Side-chain substitutions in a nanobody designed against a carrier domain protein

The starting design was a nanobody of 115 residues, modelled against a largely helical face of a carrier domain-containing protein from Streptomycetaceae. Every structure here was computed, and every change in binding reflects how a prediction model rated the interface, with nothing measured.

Target sequence: MSLARTLVRQSLDHPALLDRVSDEASLAGAGVNSGELIRLALNIEQQLGRALDDEELLELTSISAVAELVGKEAA

Starting nanobody: QLQLVESGGGLVQAGGSMRLSCAASRNTDDMIVGWHRQAPGKQRELVAKIALDFTLYADSVKGRFTISRDNTKNTVYLQMNSLKVEDTAVYYCAAVDLGLRTPYWGQGTQVTVSS

Residues are numbered sequentially along each chain, without an antibody numbering scheme. All three of the nanobody's binding loops met the target. In CDR1, Ile32 lay against target Ile38 and Leu57. In CDR2, Lys49 formed a salt bridge with target Glu45, while Leu52, Phe54 and Leu56 rested on target Ile38, Leu42 and Ala51, respectively. In CDR3, Val96 met target Leu57, Leu98 sat among target Leu37, Ile38 and Leu57, and Pro103 covered target Leu58. Arg101, in the same loop, reached target Leu58, Glu59 and Thr61.

Each step made substitutions in the reference, meaning the best design so far, and was compared with it.

The first step was G99L+R101A, and the model suggested that it left affinity far higher than before. Gly99 in CDR3 had only grazed target Ser34 and Leu37, whereas leucine packed against Ala28, Asn33 and Leu37. Alanine at binder position 101 gave up the arginine's salt bridge to target Glu59, its hydrogen bond to the Leu58 backbone and its contact with Thr61. Binder Ile32 also drew away from target Ile38. The new nonpolar packing plausibly outweighed these losses, although neither substitution was tested alone. This variant became the reference.

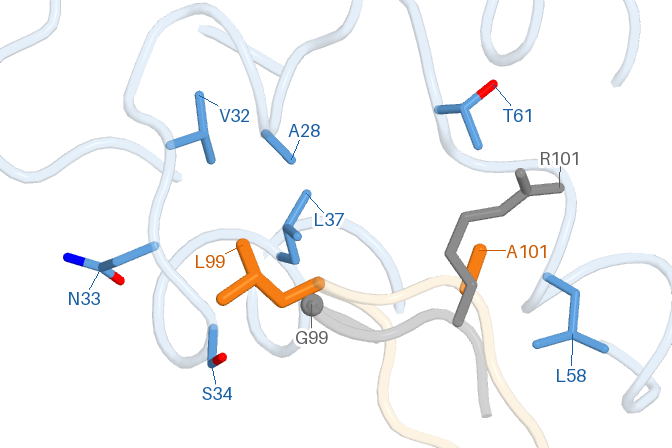
G99L+R101A near target Ala28, Asn33, Leu37, Leu58 and Thr61, with old side chains in gray, new ones in orange and target residues in blue. These views use one predicted model apiece and draw its polar contacts as dashes; the discussion ignores those that don't recur across predictions.

Next came K49N+L56M in CDR2, predicted to be affinity-reducing. Asparagine, shorter than lysine and uncharged, lost the salt bridge to target Glu45. Met56 kept the leucine's contact with target Ala51 and also reached Glu45, but that packing probably could not replace a charge pair. The reference was kept.

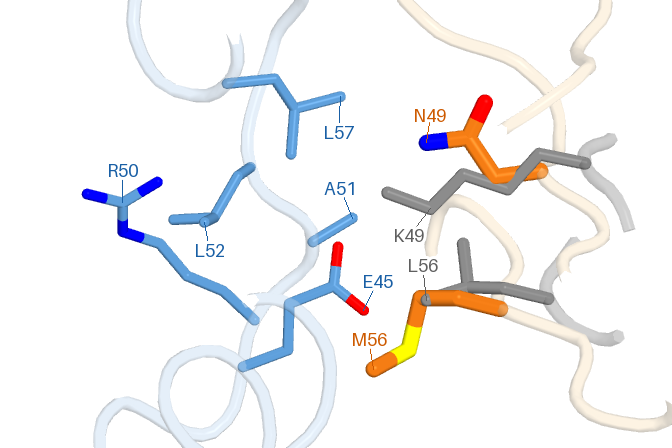
K49N+L56M beside target Glu45, Ala51, Leu52 and Leu57.

The K49A+T102F variant was expected to be far less able to bind the target. The model could not place it with confidence, so its contacts were unknown. Alanine cannot make the salt bridge to target Glu45, and phenylalanine added bulk where CDR3's Thr102 had only brushed target Leu58. Either might have contributed, and neither was retained.

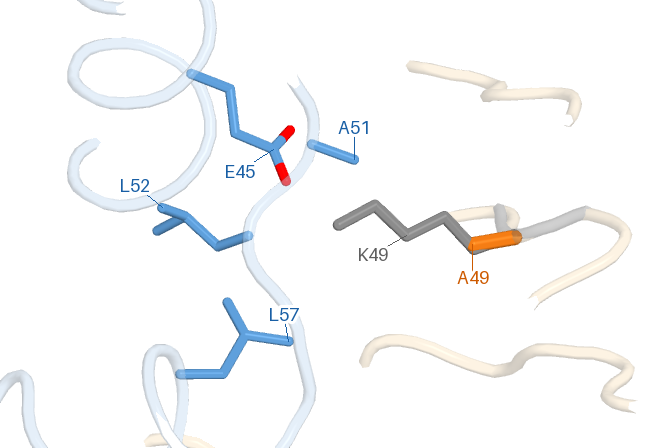
K49A laid onto the earlier design's pose, near target Glu45, Ala51, Leu52 and Leu57.

For V96L+L99D, both in CDR3, the model pointed to lower affinity. Leu96 kept the valine's contacts with target Leu57 and Leu58 and added Asp54, while binder Leu98 gained target Leu58. Asp99, however, lost the leucine's packing against target Ala28, Asn33 and Leu37. A carboxylate is costly to strip of water beside nonpolar groups, which may explain why gains elsewhere did not compensate. The pair was dropped.

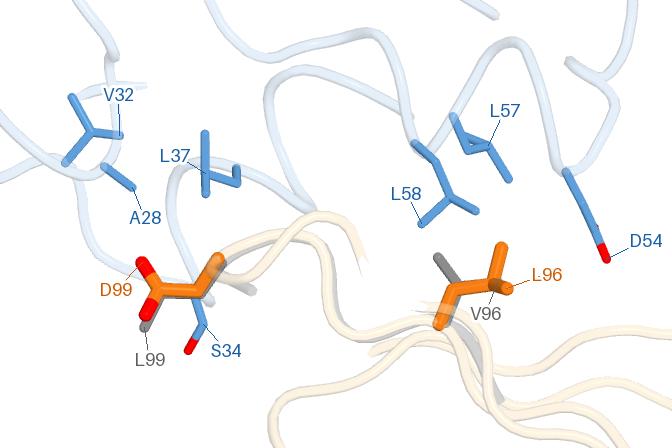
V96L+L99D with target Ala28, Leu37, Asp54, Leu57 and Leu58.

M31Y+V96R was computed to be strongly affinity-reducing, and it yielded no reliable binding arrangement. In the reference, Met31 of CDR1 hardly reached target Ile38, while Val96 lay against target Leu57 and Leu58. A long, charged arginine would suit those leucines poorly, though the tyrosine could not be ruled out as a cause. The reference stood.

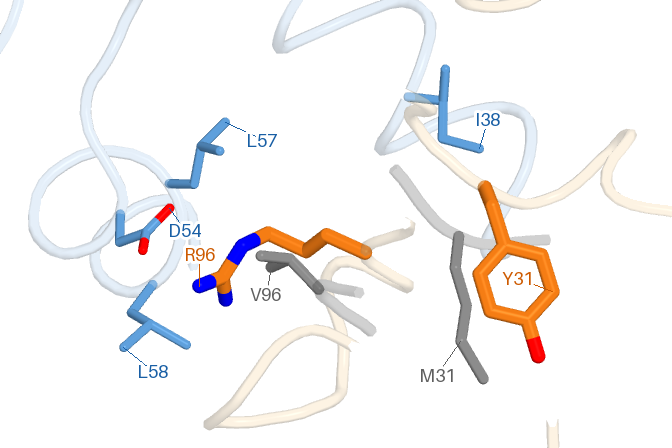
M31Y+V96R near target Ile38, Asp54, Leu57 and Leu58.

With L98I+T102V in CDR3, the nanobody was predicted to be less able to bind. Leu98 had touched target Leu37, Ile38 and Leu57, but isoleucine held only Leu37. Val102, like the threonine, merely skimmed target Leu58. Binder Ile32, Leu99 and Ala101 gained contacts with target Ile38, Ser34 and Leu58, respectively, without rescuing the variant. Isoleucine matches leucine in size but branches closer to the backbone, so shape seemed to matter at position 98. Neither change was kept.

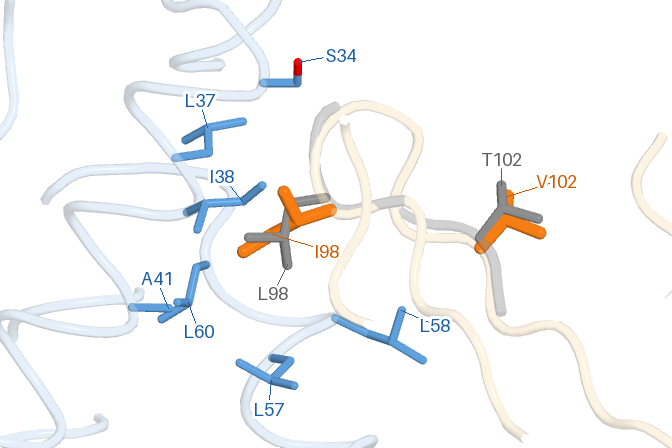
L98I+T102V among target Leu37, Ile38, Leu57 and Leu58.

The model suggested that V96M+L98D left affinity far lower than before. No trustworthy pose emerged, and the variant was discarded. Val96 and Leu98 had together covered target Leu37, Ile38, Leu57 and Leu58. Placing a charge against this hydrophobic patch was the likelier problem, but the methionine's share could not be separated.

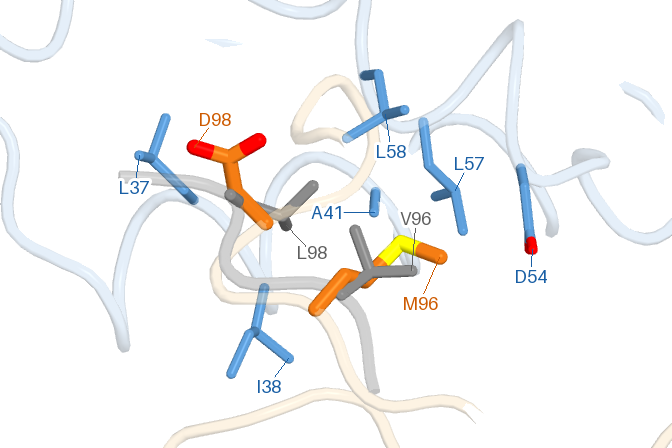
V96M+L98D laid onto the earlier design's pose, with target Leu37, Ile38, Leu57 and Leu58.

The prediction for M31L+F54H was that it enhanced affinity. Leu31 remained as marginal to target Ile38 as the methionine had been, and His54 in CDR2 rested on target Leu42 as the phenylalanine had, with a smaller, more polar ring. Binder Ile32 regained its contact with target Ile38. That may have helped, but the contacts at the substituted positions did not explain the gain. Both substitutions entered the reference.

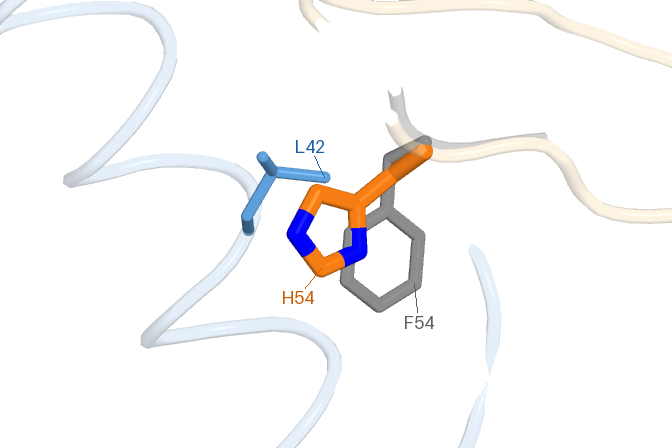
F54H beside target Leu42.

The A51V+L98Q variant was expected to bind less well. In CDR2, Val51 packed against target Leu42, which alanine had scarcely reached, and neighbouring Leu52 gained target Arg39. Gln98 hydrogen-bonded to the backbone of target Leu37 and Ile38 but kept side-chain packing only with Leu37, and binder Leu99 lost target Asn33. The hydrogen bonds apparently did not repay the lost hydrophobic cover, and the pair was set aside.

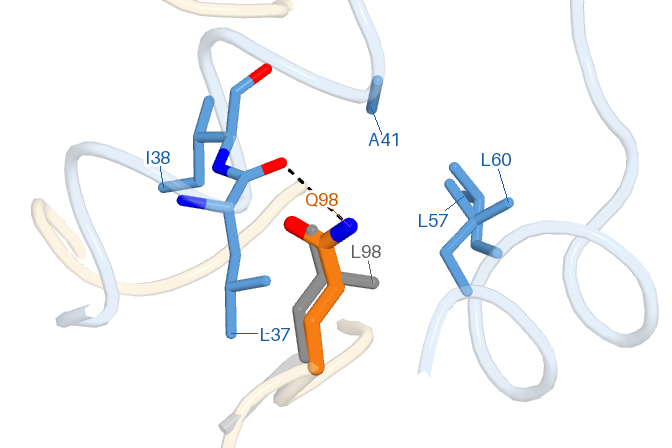
L98Q among target Leu37, Ile38, Ala41 and Leu57.

L31F+L98F left modelled affinity far lower than before. Phe31 still made little contact with target Ile38, and Phe98 retained the leucine's partners, target Leu37, Ile38 and Leu57. The visible loss was next door, where binder Leu99 came away from target Ala28 and Leu37. A larger ring may keep its own contacts while displacing its neighbour. The reference was unchanged.

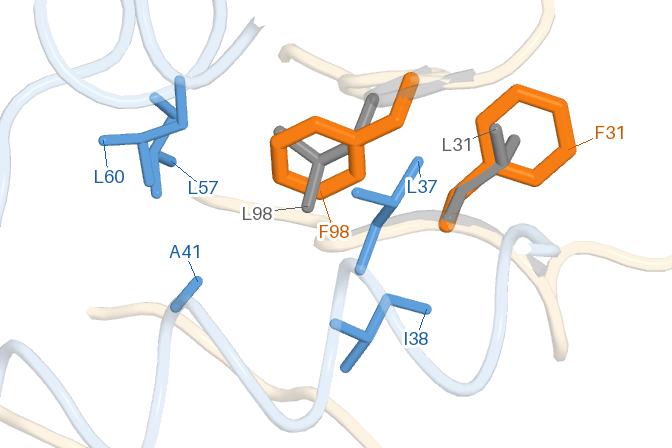
L31F+L98F with target Leu37, Ile38, Ala41 and Leu57.

I32P+L99V was predicted to be strongly affinity-reducing. Pro32 kept target Ile38 but lost Leu57, and proline may also have constrained the CDR1 backbone. The shorter Val99 met target Ser34 in place of Ala28, Asn33 and Leu37. Both positions lost nonpolar contacts, so either could have mattered, and neither change was carried forward.

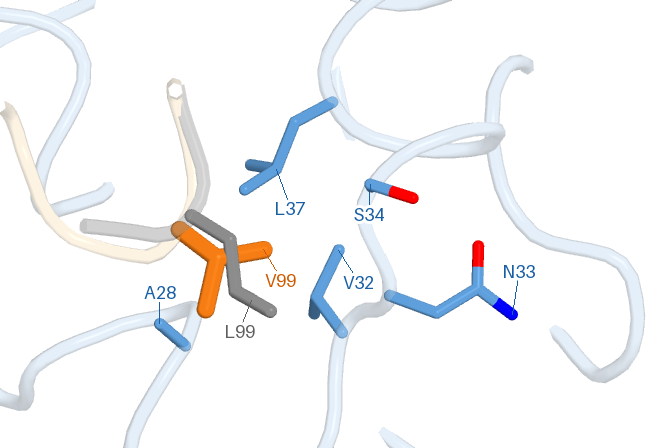
L99V near target Ala28, Asn33, Ser34 and Leu37.

The A101V+P103L variant was expected to be better able to bind the target. Ala101 had only brushed target Leu58 and Thr61, and valine packed against both. Further along CDR3, Leu103 lay against target Asp54, whereas proline had met Leu58. The pair seemed to spread the loop's packing while keeping target Leu58 covered, and the variant became the reference.

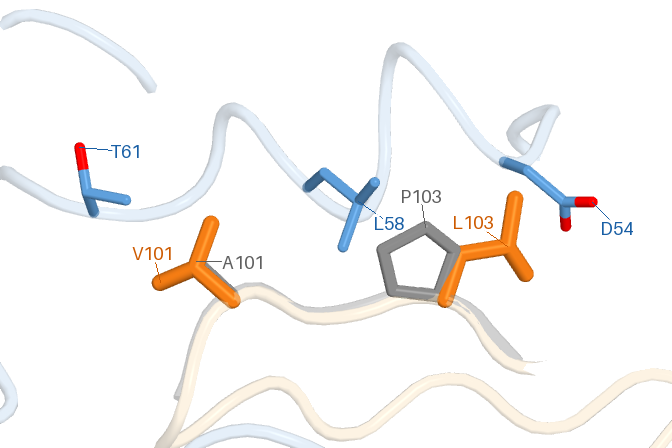
A101V+P103L beside target Asp54, Leu58 and Thr61.

The model suggested that I32L+L98F lowered affinity. Leu32 held target Leu57 but lost Ile38, while Phe98 added target Ala41 to the leucine's contacts. Binder Leu99 traded target Ala28 for Ser34, and binder Lys49 lost a hydrogen bond to the backbone of target Leu52. Both variants carrying Phe98 thus disturbed Leu99, supporting the inference that the ring was too bulky. The reference was kept.

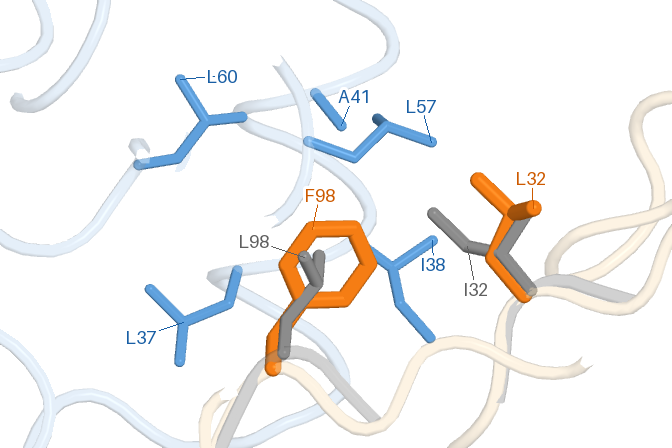
I32L+L98F among target Leu37, Ile38, Ala41 and Leu57.

D29T+I32V in CDR1 was computed to be roughly affinity-neutral. Position 29 stayed at the fringe of target Ile38. Val32 kept target Leu57 and lost Ile38, while binder Val96 picked up target Asp54. A slightly smaller aliphatic residue therefore seemed tolerable at position 32, but the pair was not adopted.

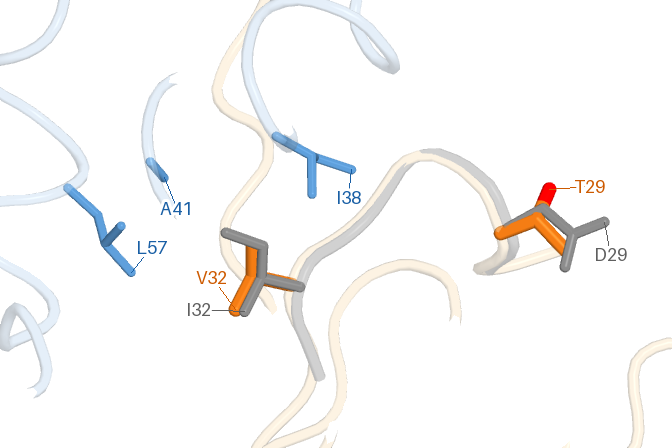
D29T+I32V near target Ile38, Ala41 and Leu57.

With D29A+D30G, the nanobody was expected to bind about as well as before. Both CDR1 positions had only glancing contact with target Ile38 before and after, as did position 30 with target Ser34. The two aspartates probably contributed little to the interface. The reference stayed in place.

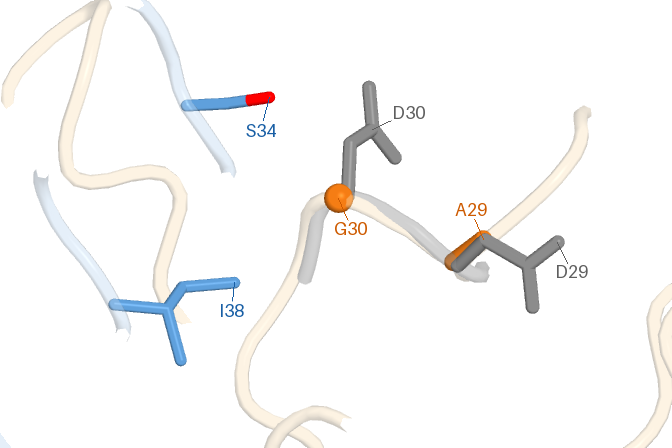
D29A+D30G beside target Ser34 and Ile38.

D29A+L52G left predicted affinity about where it was. Ala29 remained peripheral, and glycine removed the packing of binder Leu52 against target Ile38. Binder Ile32 also lost that target residue, while Val96 gained target Asp54. The CDR2 leucine appeared dispensable here, a reminder that a visible contact need not be an important one. The variant was not taken up.

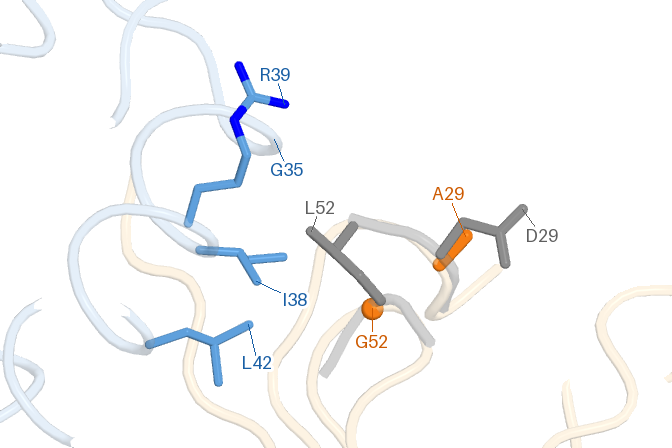
D29A+L52G with target Gly35, Ile38, Arg39 and Leu42.

L56Y+T102V was predicted to be essentially affinity-neutral. Tyr56 rested on target Ala51 as leucine had, and Val102 came little closer to packing against target Leu58 than threonine. Neither found a new partner, which was consistent with the outcome, and the reference remained.

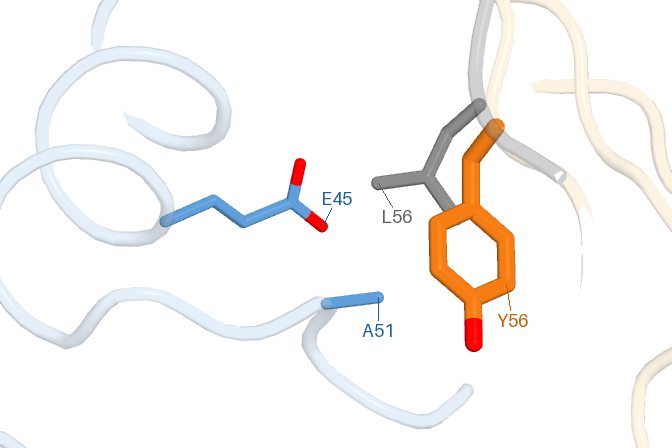
L56Y beside target Glu45 and Ala51.

The best design overall combined G99L+R101A, M31L+F54H and A101V+P103L, leaving valine at position 101. It had a confidently modelled interface and was predicted to bind far better than the start.

Final nanobody: QLQLVESGGGLVQAGGSMRLSCAASRNTDDLIVGWHRQAPGKQRELVAKIALDHTLYADSVKGRFTISRDNTKNTVYLQMNSLKVEDTAVYYCAAVDLLLVTLYWGQGTQVTVSS

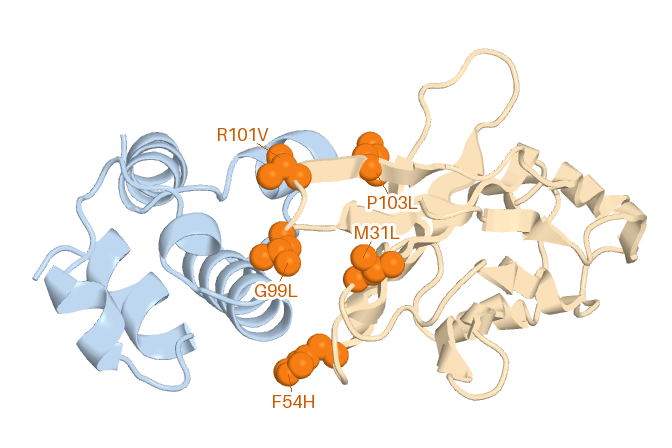
The whole final complex, with the target in pale blue, the nanobody in pale orange and the side chains that differ from the start as orange spheres.

Against this target, the predictions favored medium-sized aliphatic side chains over the helical patch of Leu37, Ile38, Leu57 and Leu58. On the binder, that meant valine at 96, leucine at 98, isoleucine or valine at 32, and a leucine at 99 long enough to reach target Ala28. Binder Val101 with Leu103 extended the packing, and Lys49 supplied a positive charge opposite target Glu45. Binder His54, against target Leu42, was favored together with Leu31. Binder positions 29, 30, 52, 56 and 102 each tolerated at least one replacement.

Because substitutions came in pairs, the cautions about single positions are inferences. The predictions went against variants that removed the binder's Lys49, put a charge at 96, 98 or 99, combined proline at 32 with a shorter residue at 99, or replaced Leu98 with a polar, aromatic or differently branched side chain.